Reading an antibody interface on an RNA-binding protein, one mutant at a time

The target is an RNA-binding protein from Chitinophagaceae, and the sequence used here may be one domain of it.

Target sequence: MNIKVSNLNRLTTVQHLLNLFVPFGVVQSVKIVKKDITGRSQGTGYVKMDRFSGNSAINGLNYFRFMNFYIEVSEAPM

The binder is an antibody Fv, a heavy chain (H:) paired with a light chain (L:), and each chain is numbered sequentially from its first residue.

Starting binder: VH: EVQLQQSGPELVKPGASVKISCKASGYTSTLGDINWMKQSPEKSLEWIGEIDIKDGKTTDNQKFKAKATLTVDKSSSTAYMQLKSLTSEDSAVYYCARNLGRYWGQGTSVTVSS VL: DIVLTQSPASLAVSLGQRATISCRASESLVSNDKNRLQWYQQKPGQPPKVLIYAASKLESGVPARFSGSGSGTDFSLNIHPVEEDDIAMYFCQQNLTVSLTFGGGTKLEIK

Backbone model:
């Protein structure tokens, strides 16, 4: 399962996101998208987990307050 | 699964204080924050403030700053709200909530009666 | 503070018909291309239950007869078809700022 994380603080690192998801199960990969025309972060990351752990993480973390922002967590559309 | 369990109803006299508890359970119970809301009869919900479970830092609605004090015991994942100098205008149901209202406690009724 | 104005305050709708509730914000609720508005249902004696987040996204487990629309300052909750289980209070909430504010509520009844 690929998980999209939105509204991340621009200071959020891969390690921050990894530590956030590890309580829900084995994290297979984490990345943070560094993109726009200026190279600025869009506050988006992706996390891969098995389906059971991933669903648990989505339920626990959607609209969770993380680094002063309420993040959005959902299954990635593809 | 995340659950929030609040303390039971309170019947108190004017001028007294009351302390409402909100215990979080589940994977994220040691992180994030707890938001507190007031709902008076026939009124909309009002936000009182939020507290970070990990470090106890608060963000308070200025309207409630003299009325309400938010604390947390992170070892038990329990947030507290103390209301002081109670008047009849403080009679309401008080809620704790997480994840912007995806998880709500059952509510604590406070009745201030002379 | 961001003021949310709901209308109507009370609404009576026949079973199977459409109910529409509006929420107007005193300023735009857009941040990072997302509308920071939620809709709640509250039945007597119960805490609020989220129906819609980000103005138009359906919360998991909520029936598809609930839908949200609008952008910026003008938002609507739509219920179609209305069922007996929908008798409740409905209100909007903004989460653009940490100082959350709520609409005044709309009571839905079956006529």

The structures are models, and every effect described below is read from a structure prediction model's interface score, not from an experiment.

In the starting model, H: supplies most of the contact. In its first CDR, H:Tyr27 packs against target Pro23 and Phe24, H:Thr28 against target Phe24 and Phe64, H:Leu31 against target Phe64, and H:Asp33 against target Arg65 and Tyr70. H:Glu50, in the second CDR, forms a salt bridge with target Arg65 and a hydrogen bond with target Tyr70. In the third, H:Asn99, H:Arg102 and H:Tyr103 hydrogen-bond to the target backbone around Asn59 to Asn62, while H:Leu100 packs on target Tyr63 and Tyr70. On the other chain, L:Lys34 and L:Arg36 form salt bridges with target Glu72, and L:Gln38 and L:Tyr53 rest on target Tyr63.

The first mutant combines H:leucine 100 to lysine with L:aspartate 33 to glycine. H:Leu100 sits on target Tyr63 and Tyr70; L:Asp33, in the first light-chain CDR, has no lasting target contact. With this pair, predicted binding comes out much weaker than for the incumbent, which stays the starting design. The model gives no reliable placement for the mutant, so the contacts cannot say which substitution matters.

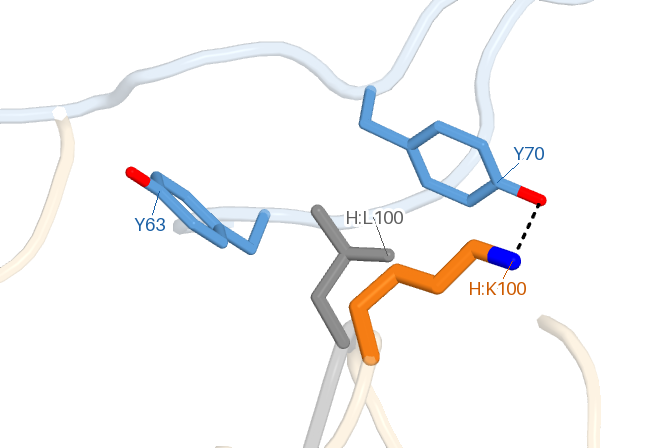
H:leucine 100 to lysine beside target Tyr63 and Tyr70, with the old side chain in gray, the new one in orange and the target's residues in blue. These views use one predicted model apiece and draw its polar contacts as dashes; only those that persist from model to model count as bonds in the text.

The next mutant carries H:leucine 31 to glutamine and H:leucine 100 to lysine. The first leucine packs on target Phe64, the second on target Tyr63 and Tyr70. Both substitutions on the target: a probable, and large, impairment. The incumbent is unchanged, and the mutant's own contacts cannot be trusted. One possible reason is that two greasy side chains facing aromatic residues become polar at once.

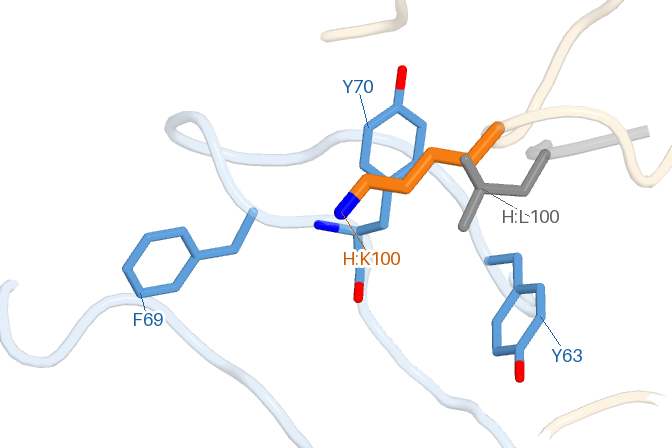
H:leucine 100 to lysine, laid onto the earlier design's pose, near target Tyr63, Phe69 and Tyr70.

Three substitutions come together next: H:threonine 28 to asparagine, H:glycine 101 to leucine and L:leucine 100 to tryptophan. H:Thr28 packs on target Phe24 and Phe64; the other two, both in third CDRs, have no steady target contact. For this trio, the model expects binding to rise by a large margin, so all three are carried forward in a new incumbent. H:Asn28 keeps target Phe64 but gives up Phe24, H:Leu101 still touches nothing steadily, and L:Trp100 grazes target Tyr70. The broad aromatic ring of L:Trp100 may help there, but nothing separates the three contributions.

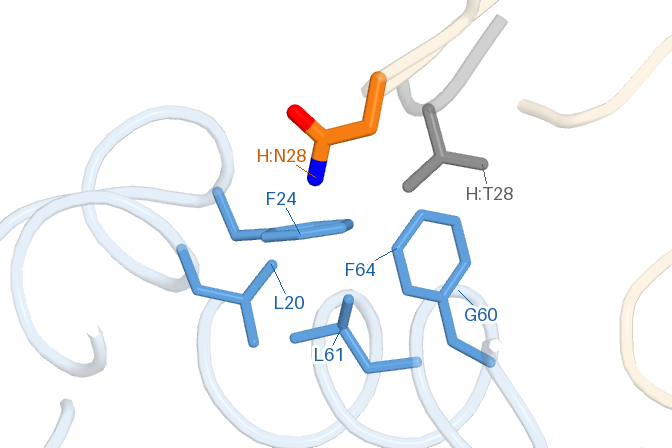
H:threonine 28 to asparagine near target Leu20, Phe24, Gly60, Leu61 and Phe64.

The next mutant has H:aspartate 33 to valine, L:alanine 54 to glutamine and L:serine 60 to threonine. H:Asp33 packs on target Arg65 and Tyr70, while the two residues of the second light-chain CDR only brush target Tyr63 and Asn59 respectively. Carrying these three, the binder is predicted to bind far worse than the incumbent, which stands. No dependable pose emerges. Valine cannot offer aspartate's negative charge to target Arg65, a plausible cause, though three changes came together.

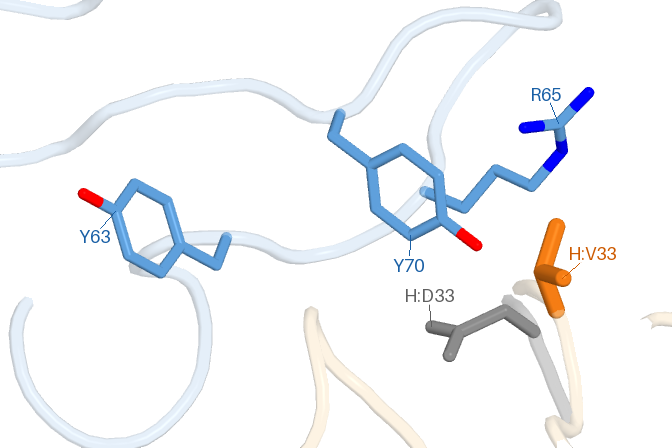
H:aspartate 33 to valine, laid onto the earlier design's pose, near target Tyr63, Arg65 and Tyr70.

H:leucine 31 to glutamine and H:leucine 100 to lysine return, now on the improved background. The old residues hold the same places, on target Phe64 and on target Tyr63 and Tyr70. Grafting the pair onto the incumbent is predicted to loosen its grip on the target severely, and the incumbent stays. Again the mutant's placement is too uncertain to interpret. The loss of two greasy side chains remains a possible reason, and the improved background does not rescue the pair.

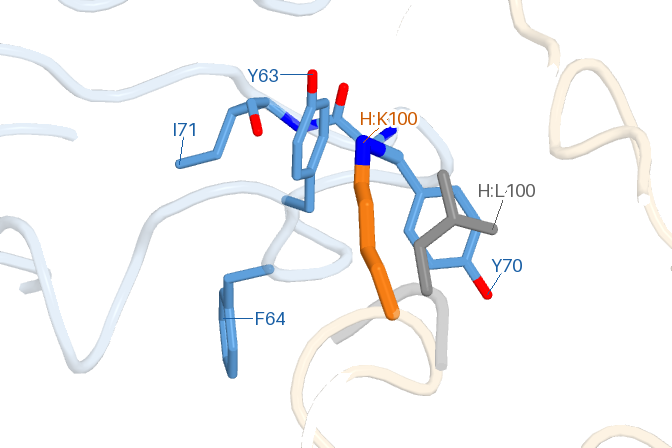
H:leucine 100 to lysine near target Tyr63, Phe64, Tyr70 and Ile71.

Another mutant pairs H:lysine 57 to glutamate, in the second heavy-chain CDR, with L:leucine 96 to alanine, in the third light-chain CDR. Neither old residue makes a steady target contact. This mutant should, by prediction, bind the target far less avidly than the incumbent, which is kept. The interface model is unsettled, and the contacts offer no explanation for so large a drop.

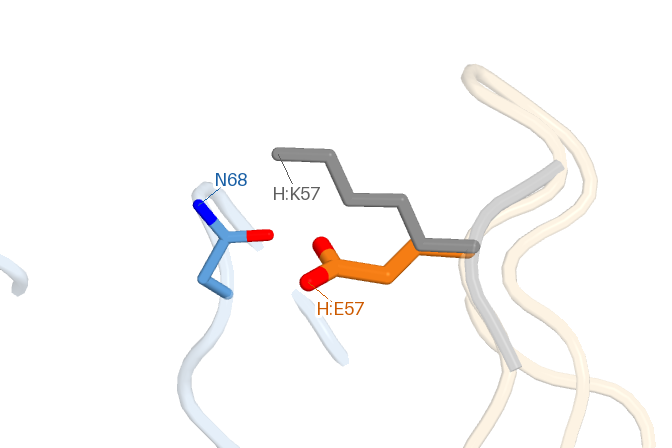
H:lysine 57 to glutamate, laid onto the earlier design's pose, near target Asn68.

Next come H:asparagine 35 to valine and H:arginine 102 to leucine. In the incumbent, H:Asn35 hydrogen-bonds to target Tyr70. H:Arg102 hydrogen-bonds to the backbone of target Asn59 and Asn62 and packs on target Asn62 and Tyr63. With both substitutions, predicted binding comes out much weaker than for the incumbent, which does not change. The mutant's pose is not reliable. Valine and leucine side chains cannot form hydrogen bonds, which may explain the drop, although the two losses are not separated.

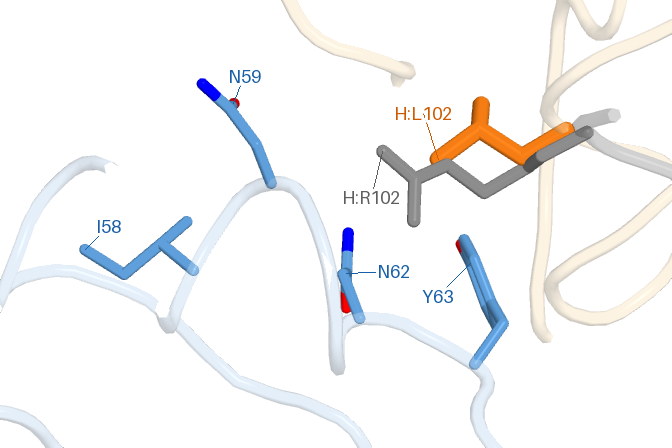
H:arginine 102 to leucine near target Ile58, Asn59, Asn62 and Tyr63.

A further mutant joins H:leucine 31 to glutamine, H:aspartate 55 to asparagine and H:leucine 100 to lysine. The leucines pack on target Phe64 and on target Tyr63 and Tyr70; H:Asp55, in the second CDR, just reaches target Asn68. The three on the target: a probable impairment, and a large one, so none is kept. The model finds no firm arrangement to examine. The shared loss of greasy surface at positions 31 and 100 is again a candidate cause.

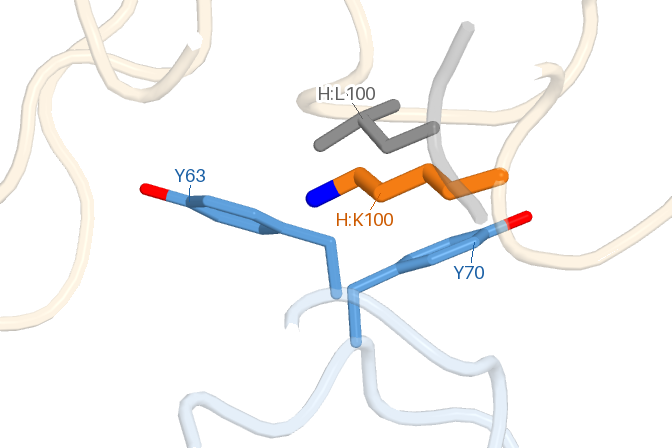
H:leucine 100 to lysine near target Tyr63 and Tyr70.

Here the set is H:threonine 30 to asparagine, H:aspartate 55 to asparagine and H:leucine 100 to lysine. H:Thr30 has no steady target contact, H:Asp55 skims target Asn68, and H:Leu100 packs on target Tyr63 and Tyr70. For this set, the model expects binding to fall plainly, and the incumbent stays. Yet the modelled interface looks busy. H:Lys100 keeps both tyrosines, H:Asn55 hydrogen-bonds to target Asn68, H:Asn28 gains a hydrogen bond to the backbone of target Leu20, H:Arg102 gains one to target Asn59, and L:Trp100 now packs on target Tyr70. The one listed loss, L:Lys34 packing on target Glu72, hardly seems enough to account for the fall.

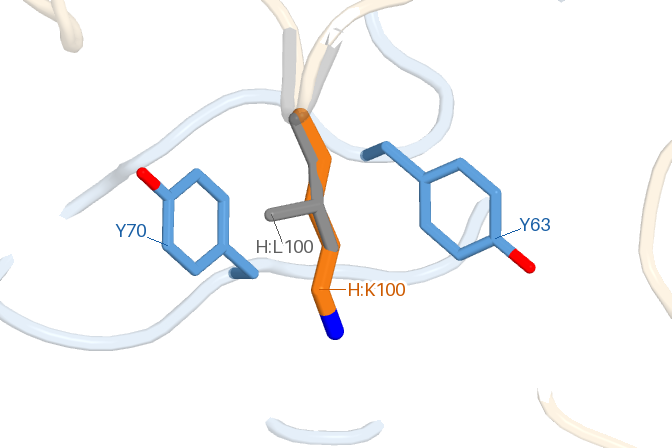
H:leucine 100 to lysine near target Tyr63 and Tyr70, in the mutant that also changes H:Thr30 and H:Asp55.

The next mutant carries H:leucine 31 to proline, H:aspartate 33 to tyrosine and L:tryptophan 100 to leucine. Their old contacts are target Phe64 for H:Leu31, target Arg65 and Tyr70 for H:Asp33, and a light touch on target Tyr70 for L:Trp100. Carrying all three, the binder is predicted to bind far worse than the incumbent, which is retained. The whole pose shifts. H:Pro31 packs on target Pro23, Phe24, Leu61 and Phe64, and H:Tyr33 on target Phe64 and Arg65, but H:Tyr27 and H:Asn28 lose their packing. Tyrosine lacks aspartate's negative charge beside target Arg65, which may outweigh the added contact.

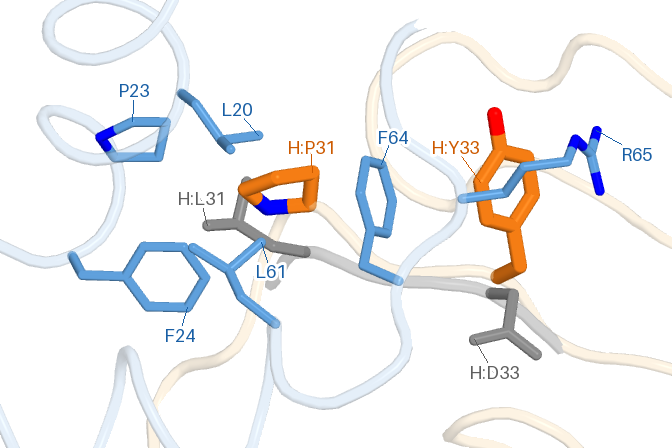
H:leucine 31 to proline and H:aspartate 33 to tyrosine, with the old binder laid onto the new pose, near target Leu20, Pro23, Phe24, Leu61, Phe64 and Arg65.

H:aspartate 33 to alanine now joins L:tyrosine 53 to serine and L:alanine 54 to proline. H:Asp33 packs on target Arg65 and Tyr70, L:Tyr53 packs on target Tyr63, and L:Ala54 grazes that same tyrosine. Grafting the three onto the incumbent is predicted to loosen its grip on the target greatly, and they are dropped. H:Ala33 keeps target Arg65 but not Tyr70, L:Ser53 and L:Pro54 only skim target Tyr63, and H:Arg102 loses part of its hold on target Asn59 and Asn62. Missing charge at position 33 is a likely contributor, not a proven one.

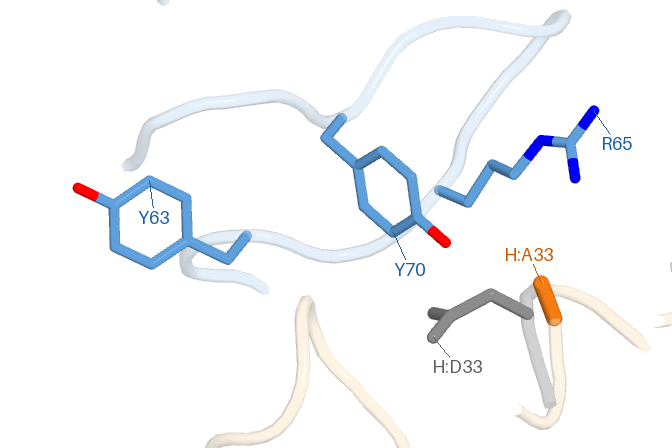
H:aspartate 33 to alanine near target Tyr63, Arg65 and Tyr70.

A simpler pair follows: H:aspartate 55 to asparagine and H:leucine 100 to lysine. As before, the old residues brush target Asn68 and pack on target Tyr63 and Tyr70. This mutant should, by prediction, bind the target plainly less avidly than the incumbent, which remains. H:Asn55 gains a hydrogen bond to target Asn68 and H:Lys100 holds both tyrosines. The fall without any change at H:Thr30 shows that the asparagine there was not needed for it. Both substitutions make the binder more positive, which may be unwelcome near target Arg65.

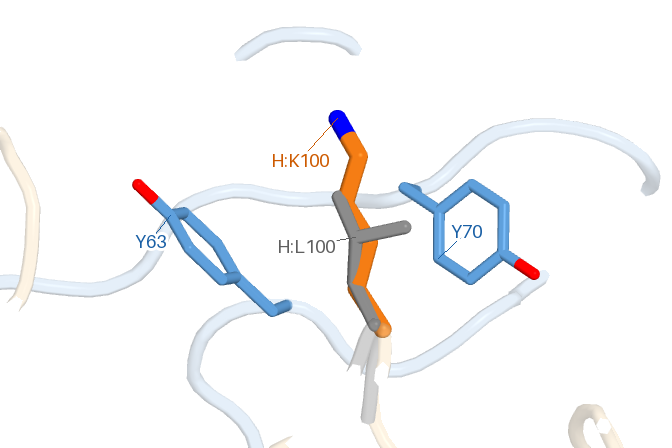
H:leucine 100 to lysine near target Tyr63 and Tyr70, in the mutant that also changes H:Asp55.

The next mutant has H:leucine 100 to lysine with L:serine 99 to proline. H:Leu100 packs on target Tyr63 and Tyr70; L:Ser99, in the third light-chain CDR, has no steady target contact. With these two, predicted binding comes out about equal to the incumbent, which is kept. H:Lys100 stays on both tyrosines, where its long carbon chain may stand in for leucine. H:Asp55 and H:Arg102 gain hydrogen bonds to target Asn68 and Asn59, and L:Trp100 packs on target Tyr70.

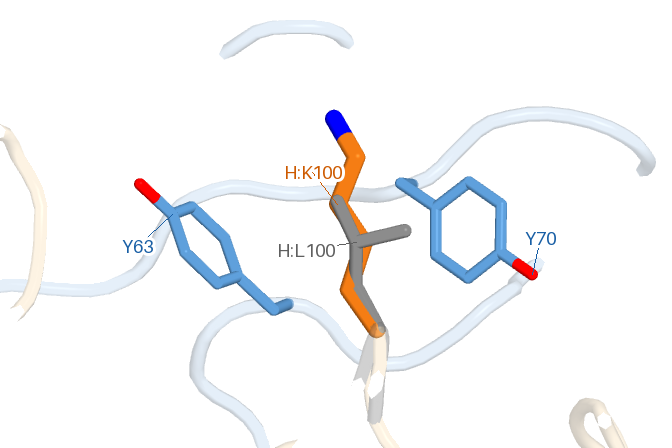
H:leucine 100 to lysine near target Tyr63 and Tyr70, in the mutant that also changes L:Ser99.

H:leucine 31 to glutamine is then combined with L:glutamate 59 to alanine. H:Leu31 packs on target Phe64, while L:Glu59, in the second light-chain CDR, makes no steady target contact. The two on the target: a probable impairment, again large, and the incumbent stands. H:Gln31 still packs on target Phe64, H:Asp33 gains a hydrogen bond to target Tyr70, and both H:Glu50 and L:Trp100 add packing. The contacts do not explain the loss.

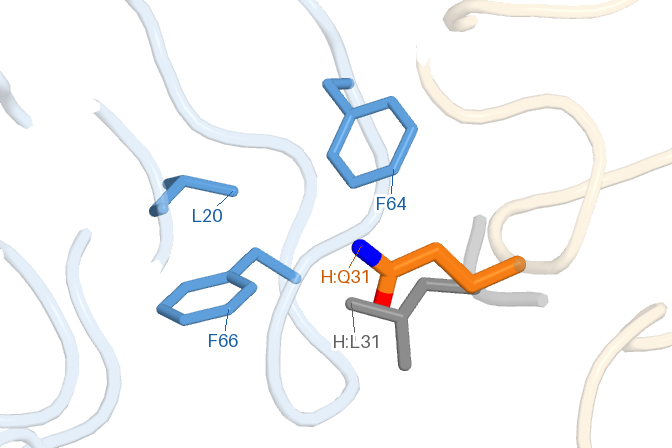
H:leucine 31 to glutamine near target Leu20, Phe64 and Phe66.

Next, H:leucine 31 to glutamine meets H:aspartate 55 to asparagine. The old residues pack on target Phe64 and graze target Asn68. For this pair, the model expects binding to hold, and the incumbent is not replaced. H:Gln31 reaches target Phe64 and Phe66, and H:Asn55 still just touches target Asn68. Glutamine's length may let it keep useful packing despite its polarity.

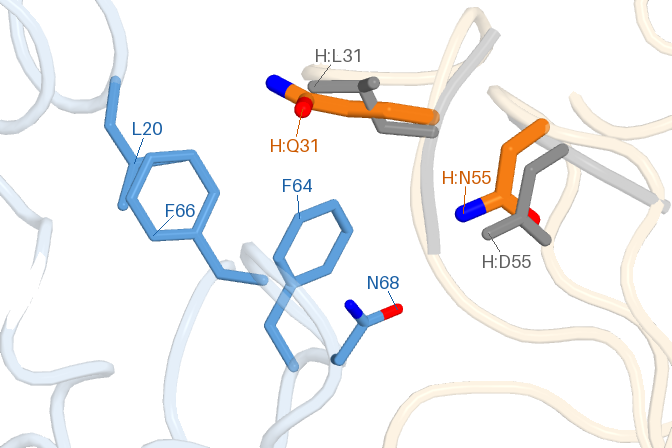
H:leucine 31 to glutamine and H:aspartate 55 to asparagine near target Leu20, Phe64, Phe66 and Asn68.

H:leucine 100 to lysine appears once more, with L:valine 98 to glutamine. H:Leu100 packs on target Tyr63 and Tyr70; L:Val98, in the third light-chain CDR, has no steady target contact. Carrying both, the binder is predicted to bind much like the incumbent, which stays. H:Lys100 keeps its two tyrosines and L:Gln98 brushes target Tyr70. H:Asp33 also gains a hydrogen bond to target Tyr70, and H:Glu50 packs on target Arg65. Lysine's carbon chain again seems an adequate substitute here.

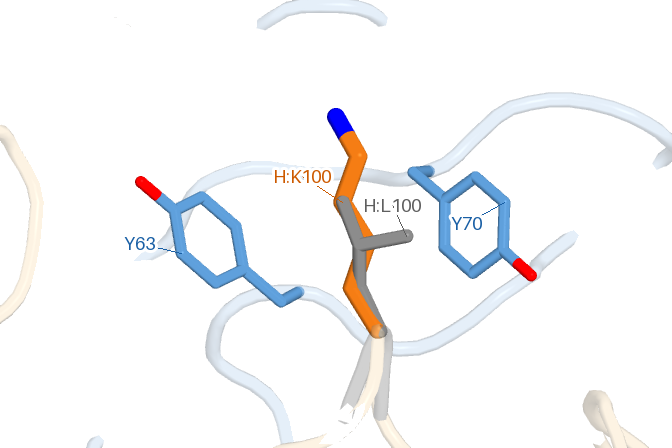
H:leucine 100 to lysine near target Tyr63 and Tyr70, in the mutant that also changes L:Val98.

The next pair is H:tyrosine 27 to proline and L:serine 60 to alanine. H:Tyr27 packs on target Pro23 and Phe24, and L:Ser60 lightly touches target Asn59. Grafting both onto the incumbent is predicted to improve its grip on the target plainly, so both are carried forward in a new incumbent. H:Pro27 keeps target Phe24 but leaves Pro23, and L:Ala60 touches target Asn59 as lightly as before. H:Asn28 gains a hydrogen bond to the backbone of target Leu20, while H:Asn99 loses its packing on target Tyr63. The new hydrogen bond may contribute, but the pair is not separated.

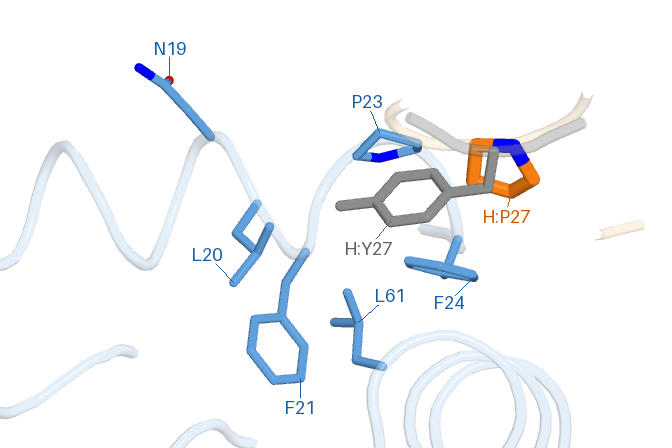
H:tyrosine 27 to proline near target Asn19, Leu20, Phe21, Pro23, Phe24 and Leu61.

On this background come H:leucine 31 to phenylalanine and H:aspartate 33 to asparagine. H:Leu31 now packs on target Phe64 and Phe66, and H:Asp33 on target Arg65 and Tyr70. This mutant should, by prediction, bind the target far less avidly than the incumbent, which is unchanged. Its pose is not dependable. Asparagine is close to aspartate in size but has no negative charge, so lost attraction to target Arg65 is a reasonable suspicion.

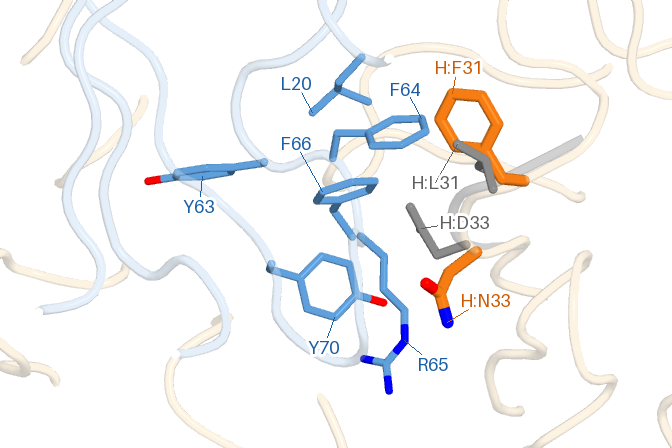
H:leucine 31 to phenylalanine and H:aspartate 33 to asparagine, laid onto the earlier design's pose, near target Leu20, Tyr63, Phe64, Arg65, Phe66 and Tyr70.

The best design overall is therefore the one with H:Pro27, H:Asn28, H:Leu101, L:Ala60 and L:Trp100, predicted to bind far better than the starting design.

Final binder: VH: EVQLQQSGPELVKPGASVKISCKASGPNSTLGDINWMKQSPEKSLEWIGEIDIKDGKTTDNQKFKAKATLTVDKSSSTAYMQLKSLTSEDSAVYYCARNLLRYWGQGTSVTVSS VL: DIVLTQSPASLAVSLGQRATISCRASESLVSNDKNRLQWYQQKPGQPPKVLIYAASKLEAGVPARFSGSGSGTDFSLNIHPVEEDDIAMYFCQQNLTVSWTFGGGTKLEIK

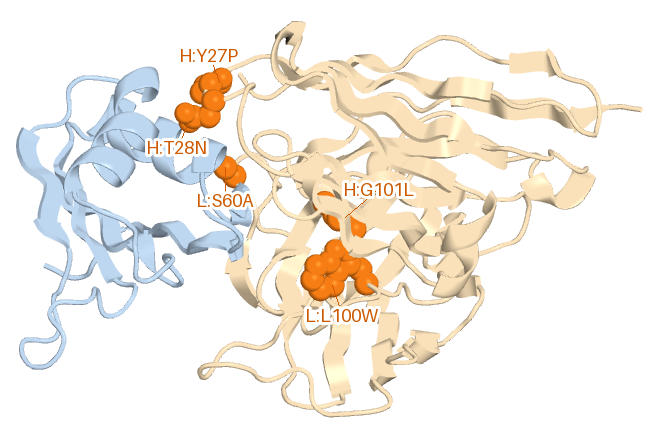
The whole final complex, with the target in pale blue, the binder in pale orange and the side chains that differ from the start as orange spheres.

For this target, the predictions favor a negatively charged patch on H: facing target Arg65. H:Asp33 is the clearest position to keep: valine, tyrosine, alanine and asparagine there all came with large predicted losses, though always beside other substitutions. H:Glu50 and H:Asp52 form salt bridges with the same arginine in the final model and were never varied. On L:, Lys34 and Arg36 pair with target Glu72, so positive charge suits that edge, though this too is untested.

The aromatic face of the target wants side chains with reach and some greasy surface. At H:100, leucine serves, and lysine is tolerated in some company but not alongside H:Gln31 or H:Asn55. At H:31, leucine or glutamine can serve; proline and phenylalanine came only with changes at H:Asp33, so they remain unjudged. H:Asn35 and H:Arg102 are best left able to hydrogen-bond, since losing both together is predicted to cost a great deal. Proline at H:27, asparagine at H:28 and tryptophan at L:100 belong to favored combinations, without individual proof.

Two cautions remain. Positions without target contact are not automatically free, as the mutants changing H:Lys57 with L:Leu96, and L:Glu59 with H:Leu31, suggest. And extra contacts in a model do not guarantee a better predicted binder, so combinations deserve testing apart as well as together.